Biochemist: The target is a DUF302 domain-containing protein from Betaproteobacteria, with this sequence: MIFSVESDKSFYEASVDLGEVLLRLGFVVLQVDDQGESLRNRGLACDEELKVFAVASPRLTEGLLAIEMRLGLALPWRLSVFTEEGVTRLGFLRPSIVLPALSPRAATLPLAEEFEARLRQAVEEAR

The starting design is an 84-residue minibinder: SADIAPYMSPEFREAYQRARSNYRDAARVLEEKGADDPEAQRLQRQFARAMRRRYPGFDDFMEAAGLETGAEFFLAYYDRLRSQ

The two are predicted to dock like this:
């Protein structure tokens, strides 16, 4: 269900690099939430790191919604940079798994695969 | 600070190469915000966790060097690099 890669970069370096790659590849970055820091600012415990990038590919969004509006329940797509045992990972839920589960129409899978390929490119380039 | 040089095997040094980015962040925040800063301390623990994940001998290294915590590990290494 997920795609993720390990990186030797720190959380900070990988986060900066992913943001830059997403913009260069033509994604719209709608929001960036440092969720680890948000928890810590509220006095809650989070000794690892988590940052979430909410992104859109407007052309792919147009195509998906033309199939079925309910696909919007899975939007915007999110990529996460996080740490596990101090090691940085970058990843996302795979559109090619999630979107066909919401709409079995034949047109859904090819668009989901195109979206996934672009997300994978971003993560691989930022790693 | 503890003298870790006798325990810095080639495998230790290889793991450090892969964790250098974590070290740099921890060192930067320590220097900017001081040793008592929660972010500095968190990043020191994160560097230690990254080293432990990448170096199978990490627990043996800690015992041999007389180090108990990730922050102690970071500071021993930081002090060594700064003294050179």
């Amino acid at each position: 269900m997920i795609f993720s890669v390990e990186s030797d970069k720190s959380f900070y370096e990988a986060s900066v690099d992913l943001g830059e790659v997403l913009l260069r590849l033509g994604f719209v970055v709608l929001q960036v939430d440092d969720q680890g820091e948000s928890l810590r600012n509220r006095g809650l415990a989070c000794d690892e790191e988590l940052k979430v990038f909410a992104v859109a590919s407007p052309r792919l969004t147009e195509g998906l919604l033309a199939i079925e509006m309910r696909l919007g329940l899975a939007l915007p797509w999110r990529l996460s940079v996080f740490t596990e045992e101090g090691v940085t990972r970058l990843g996302f839920l795979r559109p090619s798994i999630v979107l066909p589960a919401l709409s079995p129409r034949a047109a859904t899978l090819p668009l989901a695969e195109e979206f996934e390929a672009r997300l994978r490119q971003a993560v691989e380039e930022a790693r | 600070s503890a003298d870790i040089a006798p325990y810095m095997s080639p495998e230790f040094r290889e793991a450090y190469q892969r964790a250098r980015s974590n070290y740099r962040d921890a060192a930067r925040v320590l220097e900017e915000k001081g040793a008592d800063d929660p972010e500095a301390q968190r990043l020191q623990r994160q560097f230690a966790r990254a080293m432990r994940r990448r170096y199978p001998g990490f627990d043996d290294f800690m015992e041999a060097a007389g180090l108990e915590t990730g922050a102690e590990f970071f500071l021993a290494y930081y002090d060594r690099l700064r003294s050179q």

Structural biologist: All the structures and outcomes I describe are computed predictions, untested by experiment.

Biochemist: My colleague thinks the binder edit Q46→K gives poorer binding than the starting design. Is that true?

Structural biologist: Yes, predicted binding is weaker. In binder helix 2, Q46 hydrogen-bonds to target T83 and rests against G86. Lysine keeps the G86 contact but trades the hydrogen bond for a salt bridge to target E49. Despite some new contacts nearby, binder S21 and N22 lose interactions with target S10, which may outweigh the gains. The starting sequence remains the working design.

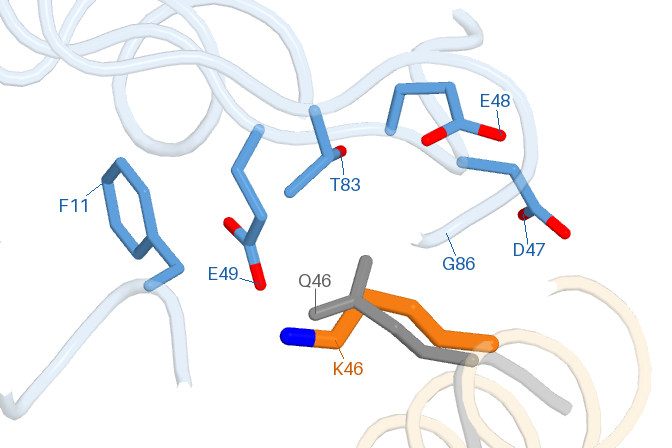
Q46→K, with the old side chain gray, the new one orange and target residues, including E49, T83 and G86, blue. Here and below, any dashes link polar atoms that lie close in one sampled model; the text counts only contacts that most of the models share.

Biochemist: How's binding affected by D25→N?

Structural biologist: It isn't, really, in the predictions. D25, in binder helix 1, hydrogen-bonds to target S10, whereas asparagine lies against target Y12. Binder R42 and Q46 also pick up hydrogen bonds. The exchange looks roughly even, suggesting that the negative charge is dispensable here. The working design keeps D25.

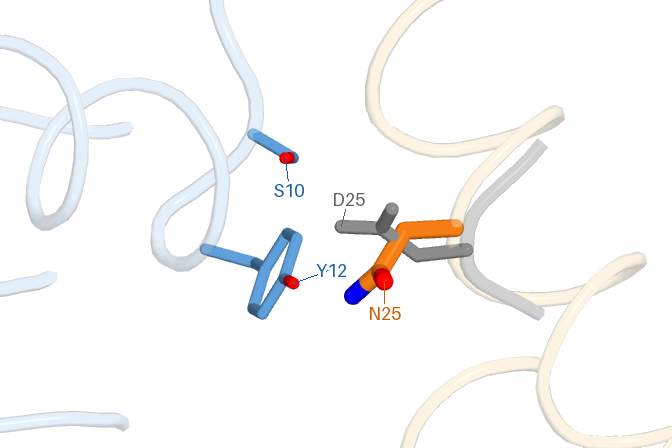
D25→N beside target S10 and Y12.

Biochemist: How would binding shift if the binder took on R45→M?

Structural biologist: It is predicted to weaken. R45 in helix 2 forms a salt bridge with target D47, and uncharged methionine finds no lasting partner. Other contacts go too, including the bridge from binder R53 to target E85. A hydrophobic side chain seems a poor match for the acidic loop carrying D47, and R45 stays.

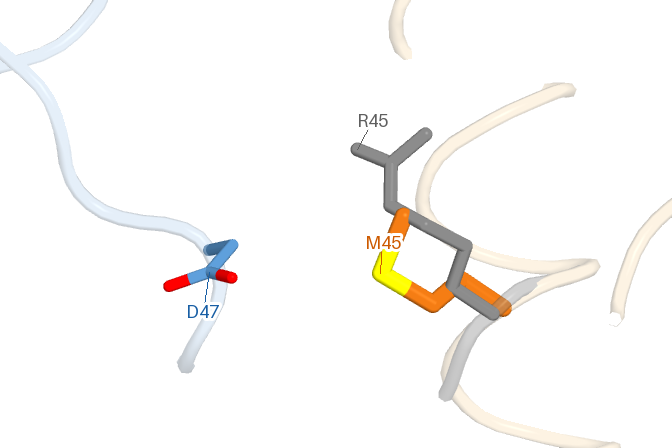
R45→M beside target D47.

Biochemist: Tell me plainly whether S21→A + R42→F + R53→E helps or harms binding.

Structural biologist: It harms predicted binding greatly, and the design is dropped. Binder S21 hydrogen-bonds to target S10 and E13, binder R42 pairs with target E49, and binder R53 with target E6 and E85. The edits remove a hydroxyl, remove one positive charge and reverse another, all plausibly costly against an acidic surface. The binder can no longer be placed reliably, so I can't describe new contacts or blame any one edit.

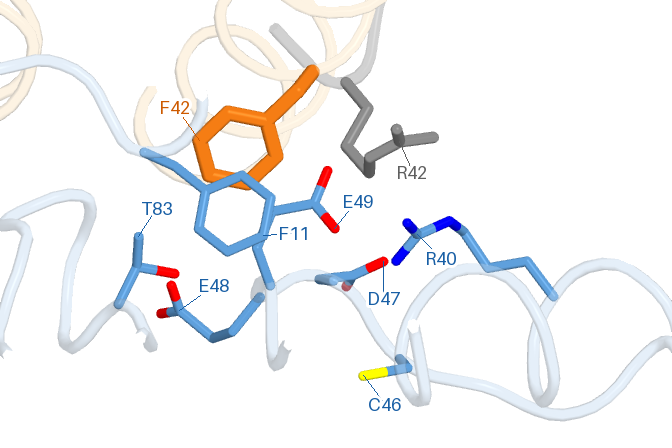
R42→F with target residues including R40, D47 and E49.

Biochemist: I was wondering whether R42→E makes this a weaker binder.

Structural biologist: Yes, a far weaker one by prediction, with no dependable bound arrangement. R42 in helix 2 lies against target R40 and D47 and forms a salt bridge with E49. Glutamate might seem a good partner for target R40, but it would also face the acidic D47 and E49. I infer that those acids matter more. R42 is retained.

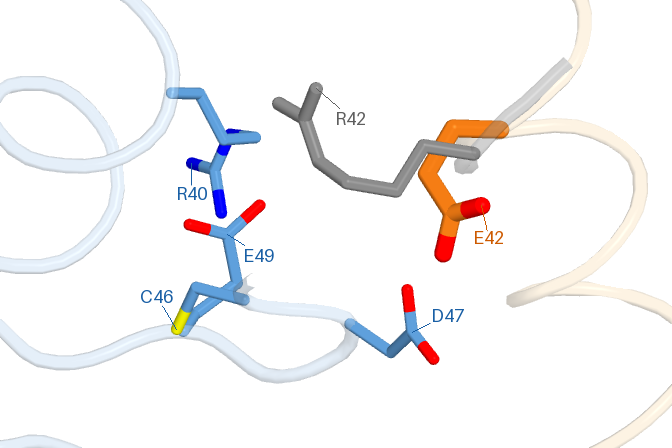
R42→E with target R40, C46, D47 and E49.

Biochemist: Comment on whether R54→N favors or disfavors binding.

Structural biologist: It strongly disfavors modelled binding. From helix 2, R54 forms salt bridges with target E6 and D8, hydrogen-bonds to the S7 backbone and leans on V87. Asparagine is short and neutral, so it probably cannot replace that network, and the binder's position on the target becomes uncertain. R54 stays.

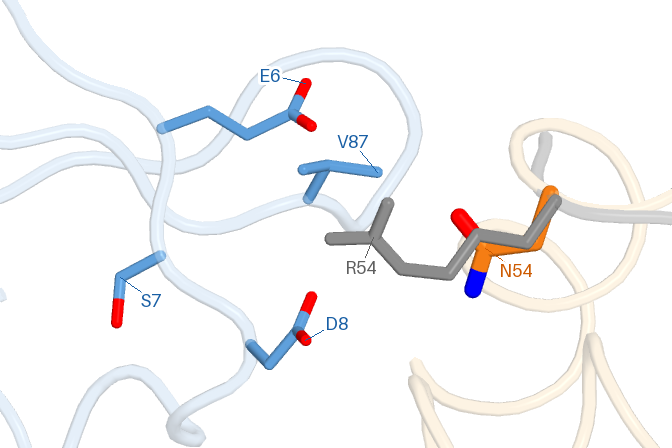
R54→N with target E6, S7, D8 and V87.

Biochemist: Is my colleague right that Y77→L binds more poorly than the working design?

Structural biologist: No, it is predicted to bind more strongly. Neither tyrosine nor leucine at this helix 4 position makes a persistent target contact. Elsewhere, binder Q46 gains a hydrogen bond to target E49, and binder R53 comes near the similarly charged target R89. These contacts don't clearly explain the gain, which might arise from how the binder's helices fit together. L77 enters the working design.

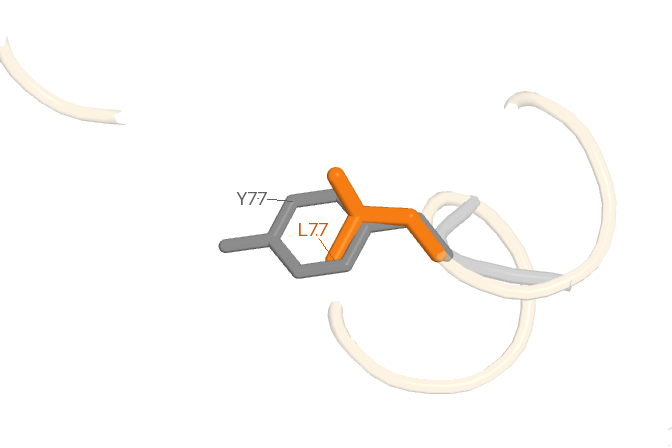
Y77→L, with no target residue near enough to be drawn.

Biochemist: How's binding affected by Q46→I?

Structural biologist: Positively, according to the predictions. Glutamine here hydrogen-bonds to target E49 and touches G86, while isoleucine nestles against both. Binder R42 gains a hydrogen bond to the target D47 backbone and binder A50 meets target G86, though binder N22 and R49 lose hydrogen bonds to the target backbone. A compact nonpolar side chain may fit this spot better than a flexible polar one. I46 is carried forward.

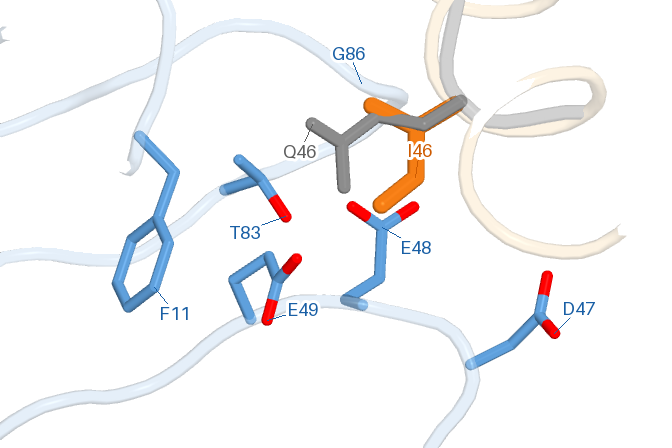
Q46→I with target residues including E48, E49, T83 and G86.

Biochemist: How would binding shift with E63→K?

Structural biologist: It is expected to stay about the same. Position 63 is in binder helix 3, and neither side chain engages the target steadily. Added positive charge apparently does little when it has no partner within reach. The edit is not adopted from this design.

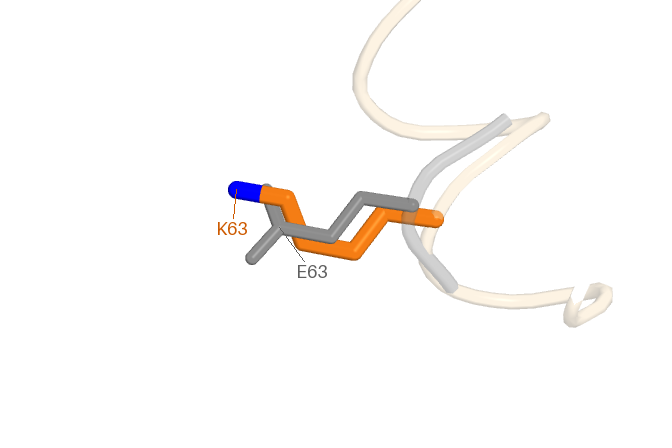
E63→K, with no target residue close enough to show.

Biochemist: Tell me plainly, does L43→I + A50→G + E63→K help or harm?

Structural biologist: It helps predicted binding, and all three edits join the working design. In helix 2, L43 only grazes target E49, and isoleucine has no stable contact. Binder A50 sits against target G86, whereas glycine just brushes E85, G86 and V87. Binder I46 now also reaches target E48. Losing the alanine methyl may let the helix settle against the target, but no single edit can take the credit, and E63→K alone is neutral.

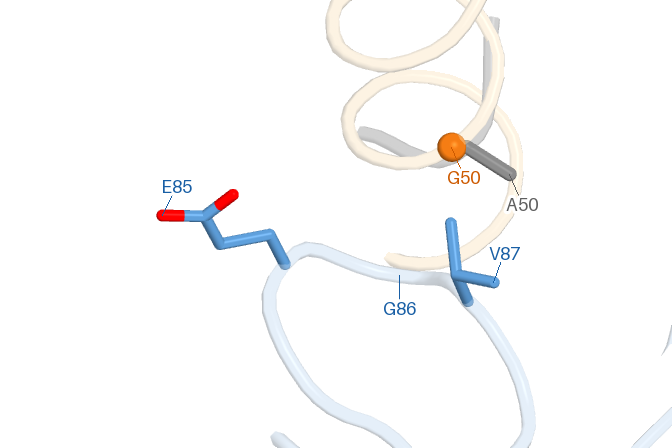
A50→G beside target E85, G86 and V87.

Biochemist: Might you tell me whether D25→Y makes this a weaker binder?

Structural biologist: Yes, much weaker in the predictions. Aspartate's hydrogen bond to target S10 gives way to a ring pressed against S10 and Y12, and the binder shifts on the target. Binder R18 swaps target D8 for E85, and binder S21 loses its hydrogen bonds to target S10 while gaining one to the K9 backbone. Since asparagine is tolerated, bulk is a likelier cause than lost charge. D25 stays.

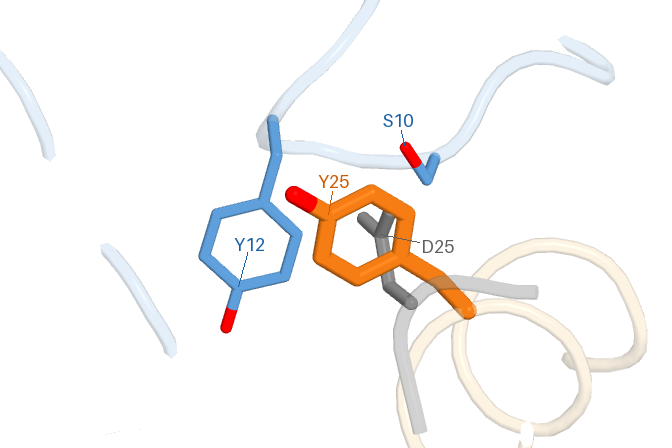
D25→Y beside target S10 and Y12.

Biochemist: Comment on whether S21→Q + R45→H + R49→Y favors or disfavors binding.

Structural biologist: It heavily disfavors computed binding, so none of it is kept. In helix 1, glutamine preserves serine's hydrogen bond to the target S10 backbone but loses those to the S10 and E13 side chains. In helix 2, histidine only skims target D47, where R45 has a salt bridge. Tyrosine gives up R49's bridges to target D47 and E48 and lies against E85 and G86. Lost charge pairing probably contributes, though the edits' effects can't be separated.

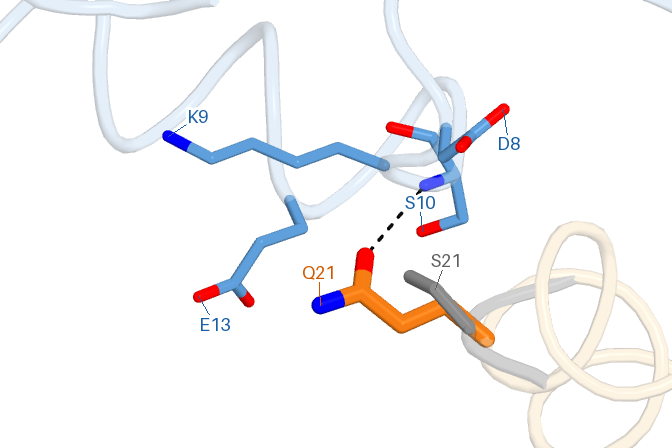
S21→Q with target D8, K9, S10 and E13.

Biochemist: My colleague expects R18→I + R49→K + R53→F to bind more poorly than the working design. What is your opinion?

Structural biologist: The predictions agree with your colleague. Lysine keeps R49's salt bridges to target D47 and E48. However, R18 in helix 1 exchanges its bridge to target D8 for a simple contact through isoleucine. Phenylalanine rests on target E85 and V87 without R53's bridges to E6 and E85. Binder R54 also loses its bridge to target D8. Leaving these acids unpaired may be the cost, though no edit is isolated. The working design is unchanged.

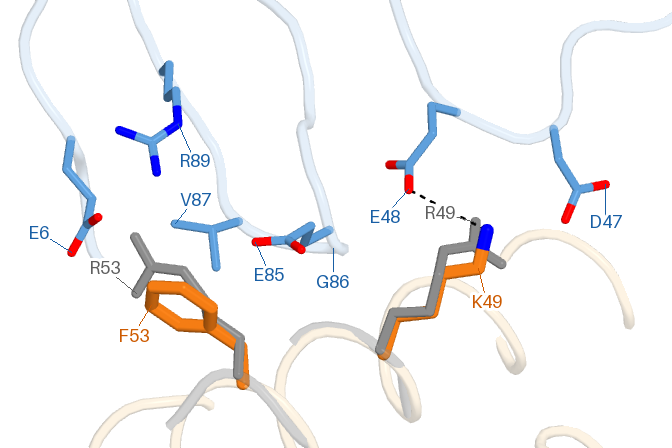
R53→F + R49→K with target residues including E6, D47, E48, E85 and V87.

Biochemist: How's binding affected by R53→T?

Structural biologist: Hardly at all, as modelled. R53 in helix 2 bridges to target E6 and E85 and touches V87, but it also sits near the positive target R89. Threonine keeps the V87 contact and hydrogen-bonds to the E85 backbone. That bond and relief from repulsion may offset the lost bridges, so charge seems optional here. The working design keeps R53.

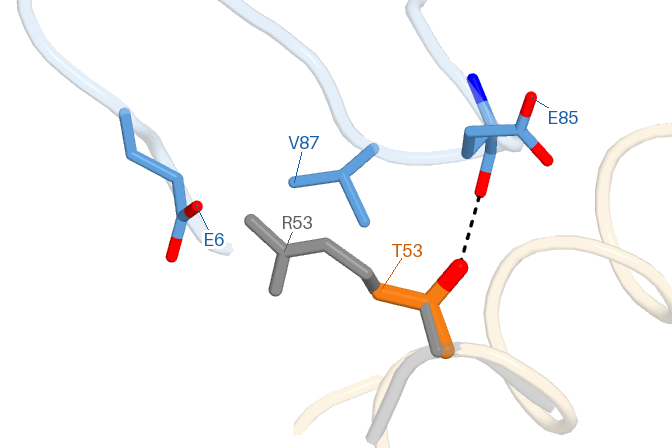
R53→T with target E6, E85 and V87.

Biochemist: How would binding shift if the binder took on R54→G?

Structural biologist: It is predicted to weaken sharply, leaving no trustworthy placement on the target. In the working design R54 pairs with target D8. Glycine removes the side chain and may also loosen the helix. Asparagine fares similarly, which points to the loss of arginine's reach and charge as the shared cause. R54 stays.

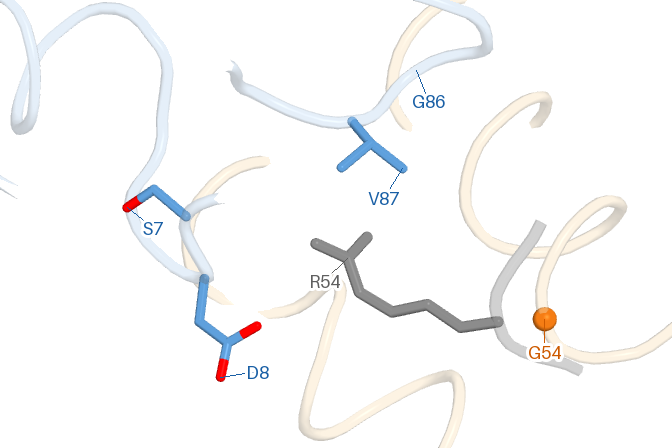
R54→G with target S7, D8, G86 and V87.

Biochemist: Plainly, does I46→R help or harm binding?

Structural biologist: It harms it, by prediction. Isoleucine fits against target E48, E49 and G86. Arginine contacts target E49, T83 and G86 and forms a salt bridge with E49, but the E48 contact goes, as does binder D25's hydrogen bond to target S10. Lysine here also gains that bridge while contacts with S10 suffer, so long cationic side chains may disturb how helix 1 sits. I46 is retained.

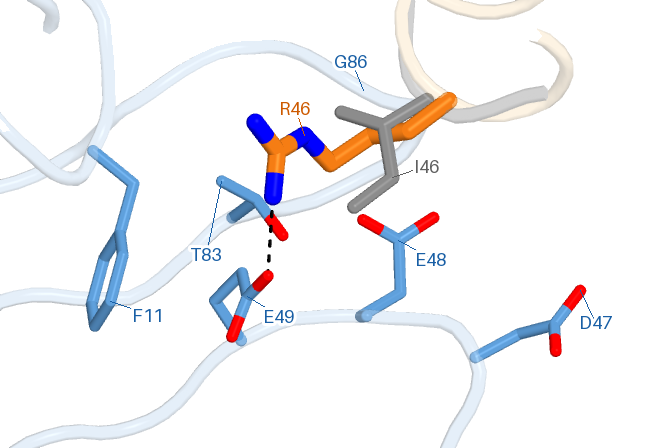
I46→R with target residues including E48, E49, T83 and G86.

Biochemist: I was wondering whether N22→D makes the binder weaker.

Structural biologist: Not weaker, just equivalent in the predictions. Asparagine and aspartate at this helix 1 position both lie against target S10. They are close in size and shape, which seems to matter more here than charge. The working design keeps N22.

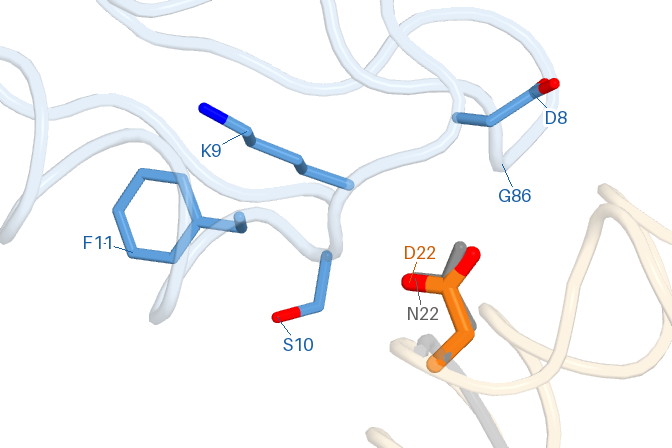
N22→D with target residues including D8, K9 and S10.

Biochemist: Comment on whether R42→P favors or disfavors binding.

Structural biologist: It disfavors predicted binding by a wide margin. R42 lies along target R40 and D47, hydrogen-bonds to the D47 backbone and pairs with E49. Proline holds none of these contacts and may distort helix 2. A new hydrogen bond from binder R49 to the target D47 backbone evidently doesn't compensate, and R42 stays.

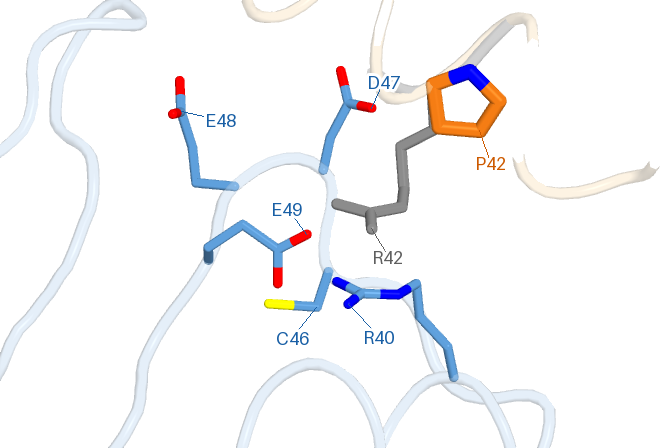
R42→P with target R40, C46, D47, E48 and E49.

Biochemist: Which design is best overall?

Structural biologist: The one carrying L43→I + Q46→I + A50→G + E63→K + Y77→L. Its predicted binding is far better than the starting design's, and its interface is modelled with confidence. Its sequence is: SADIAPYMSPEFREAYQRARSNYRDAARVLEEKGADDPEAQRIQRIFARGMRRRYPGFDDFMKAAGLETGAEFFLALYDRLRSQ

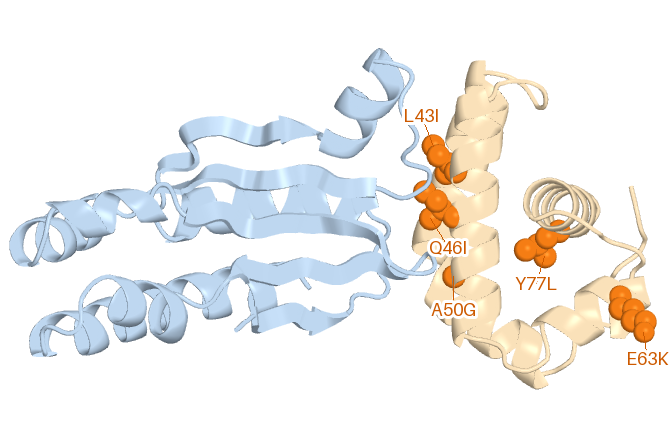
The whole final complex, with the target pale blue, the binder pale orange and the side chains that differ from the start as orange spheres.

Biochemist: So what does this target want from a binder?

Structural biologist: The predictions favor long, positive side chains on helix 2, placed to meet the target's acids. Binder R42, pairing with target E49, and R54, pairing with target D8, look the most important, since every replacement tried is very costly. Binder R45 also contributes at target D47. Binder R49 bridges to target D47 and E48, and R18 on helix 1 to target D8, although the evidence for those two comes only from combined edits. Binder position 53 accepts threonine as readily as arginine.

Amid these charges, the predictions prefer a compact hydrophobic residue, isoleucine, at binder position 46, against target E48, E49 and G86. On helix 1 they favor small polar residues around target S10: serine at 21, which also hydrogen-bonds to target E13, and either asparagine or aspartate at 22 and 25. Binder L77 helps without a steady target contact, while I43, G50 and K63 are supported only as a set.

The predictions argue against stripping or reversing the charges at binder positions 42, 45 and 54, putting a bulky ring at 25, or placing lysine or arginine at 46, where even a new salt bridge comes with weaker modelled binding.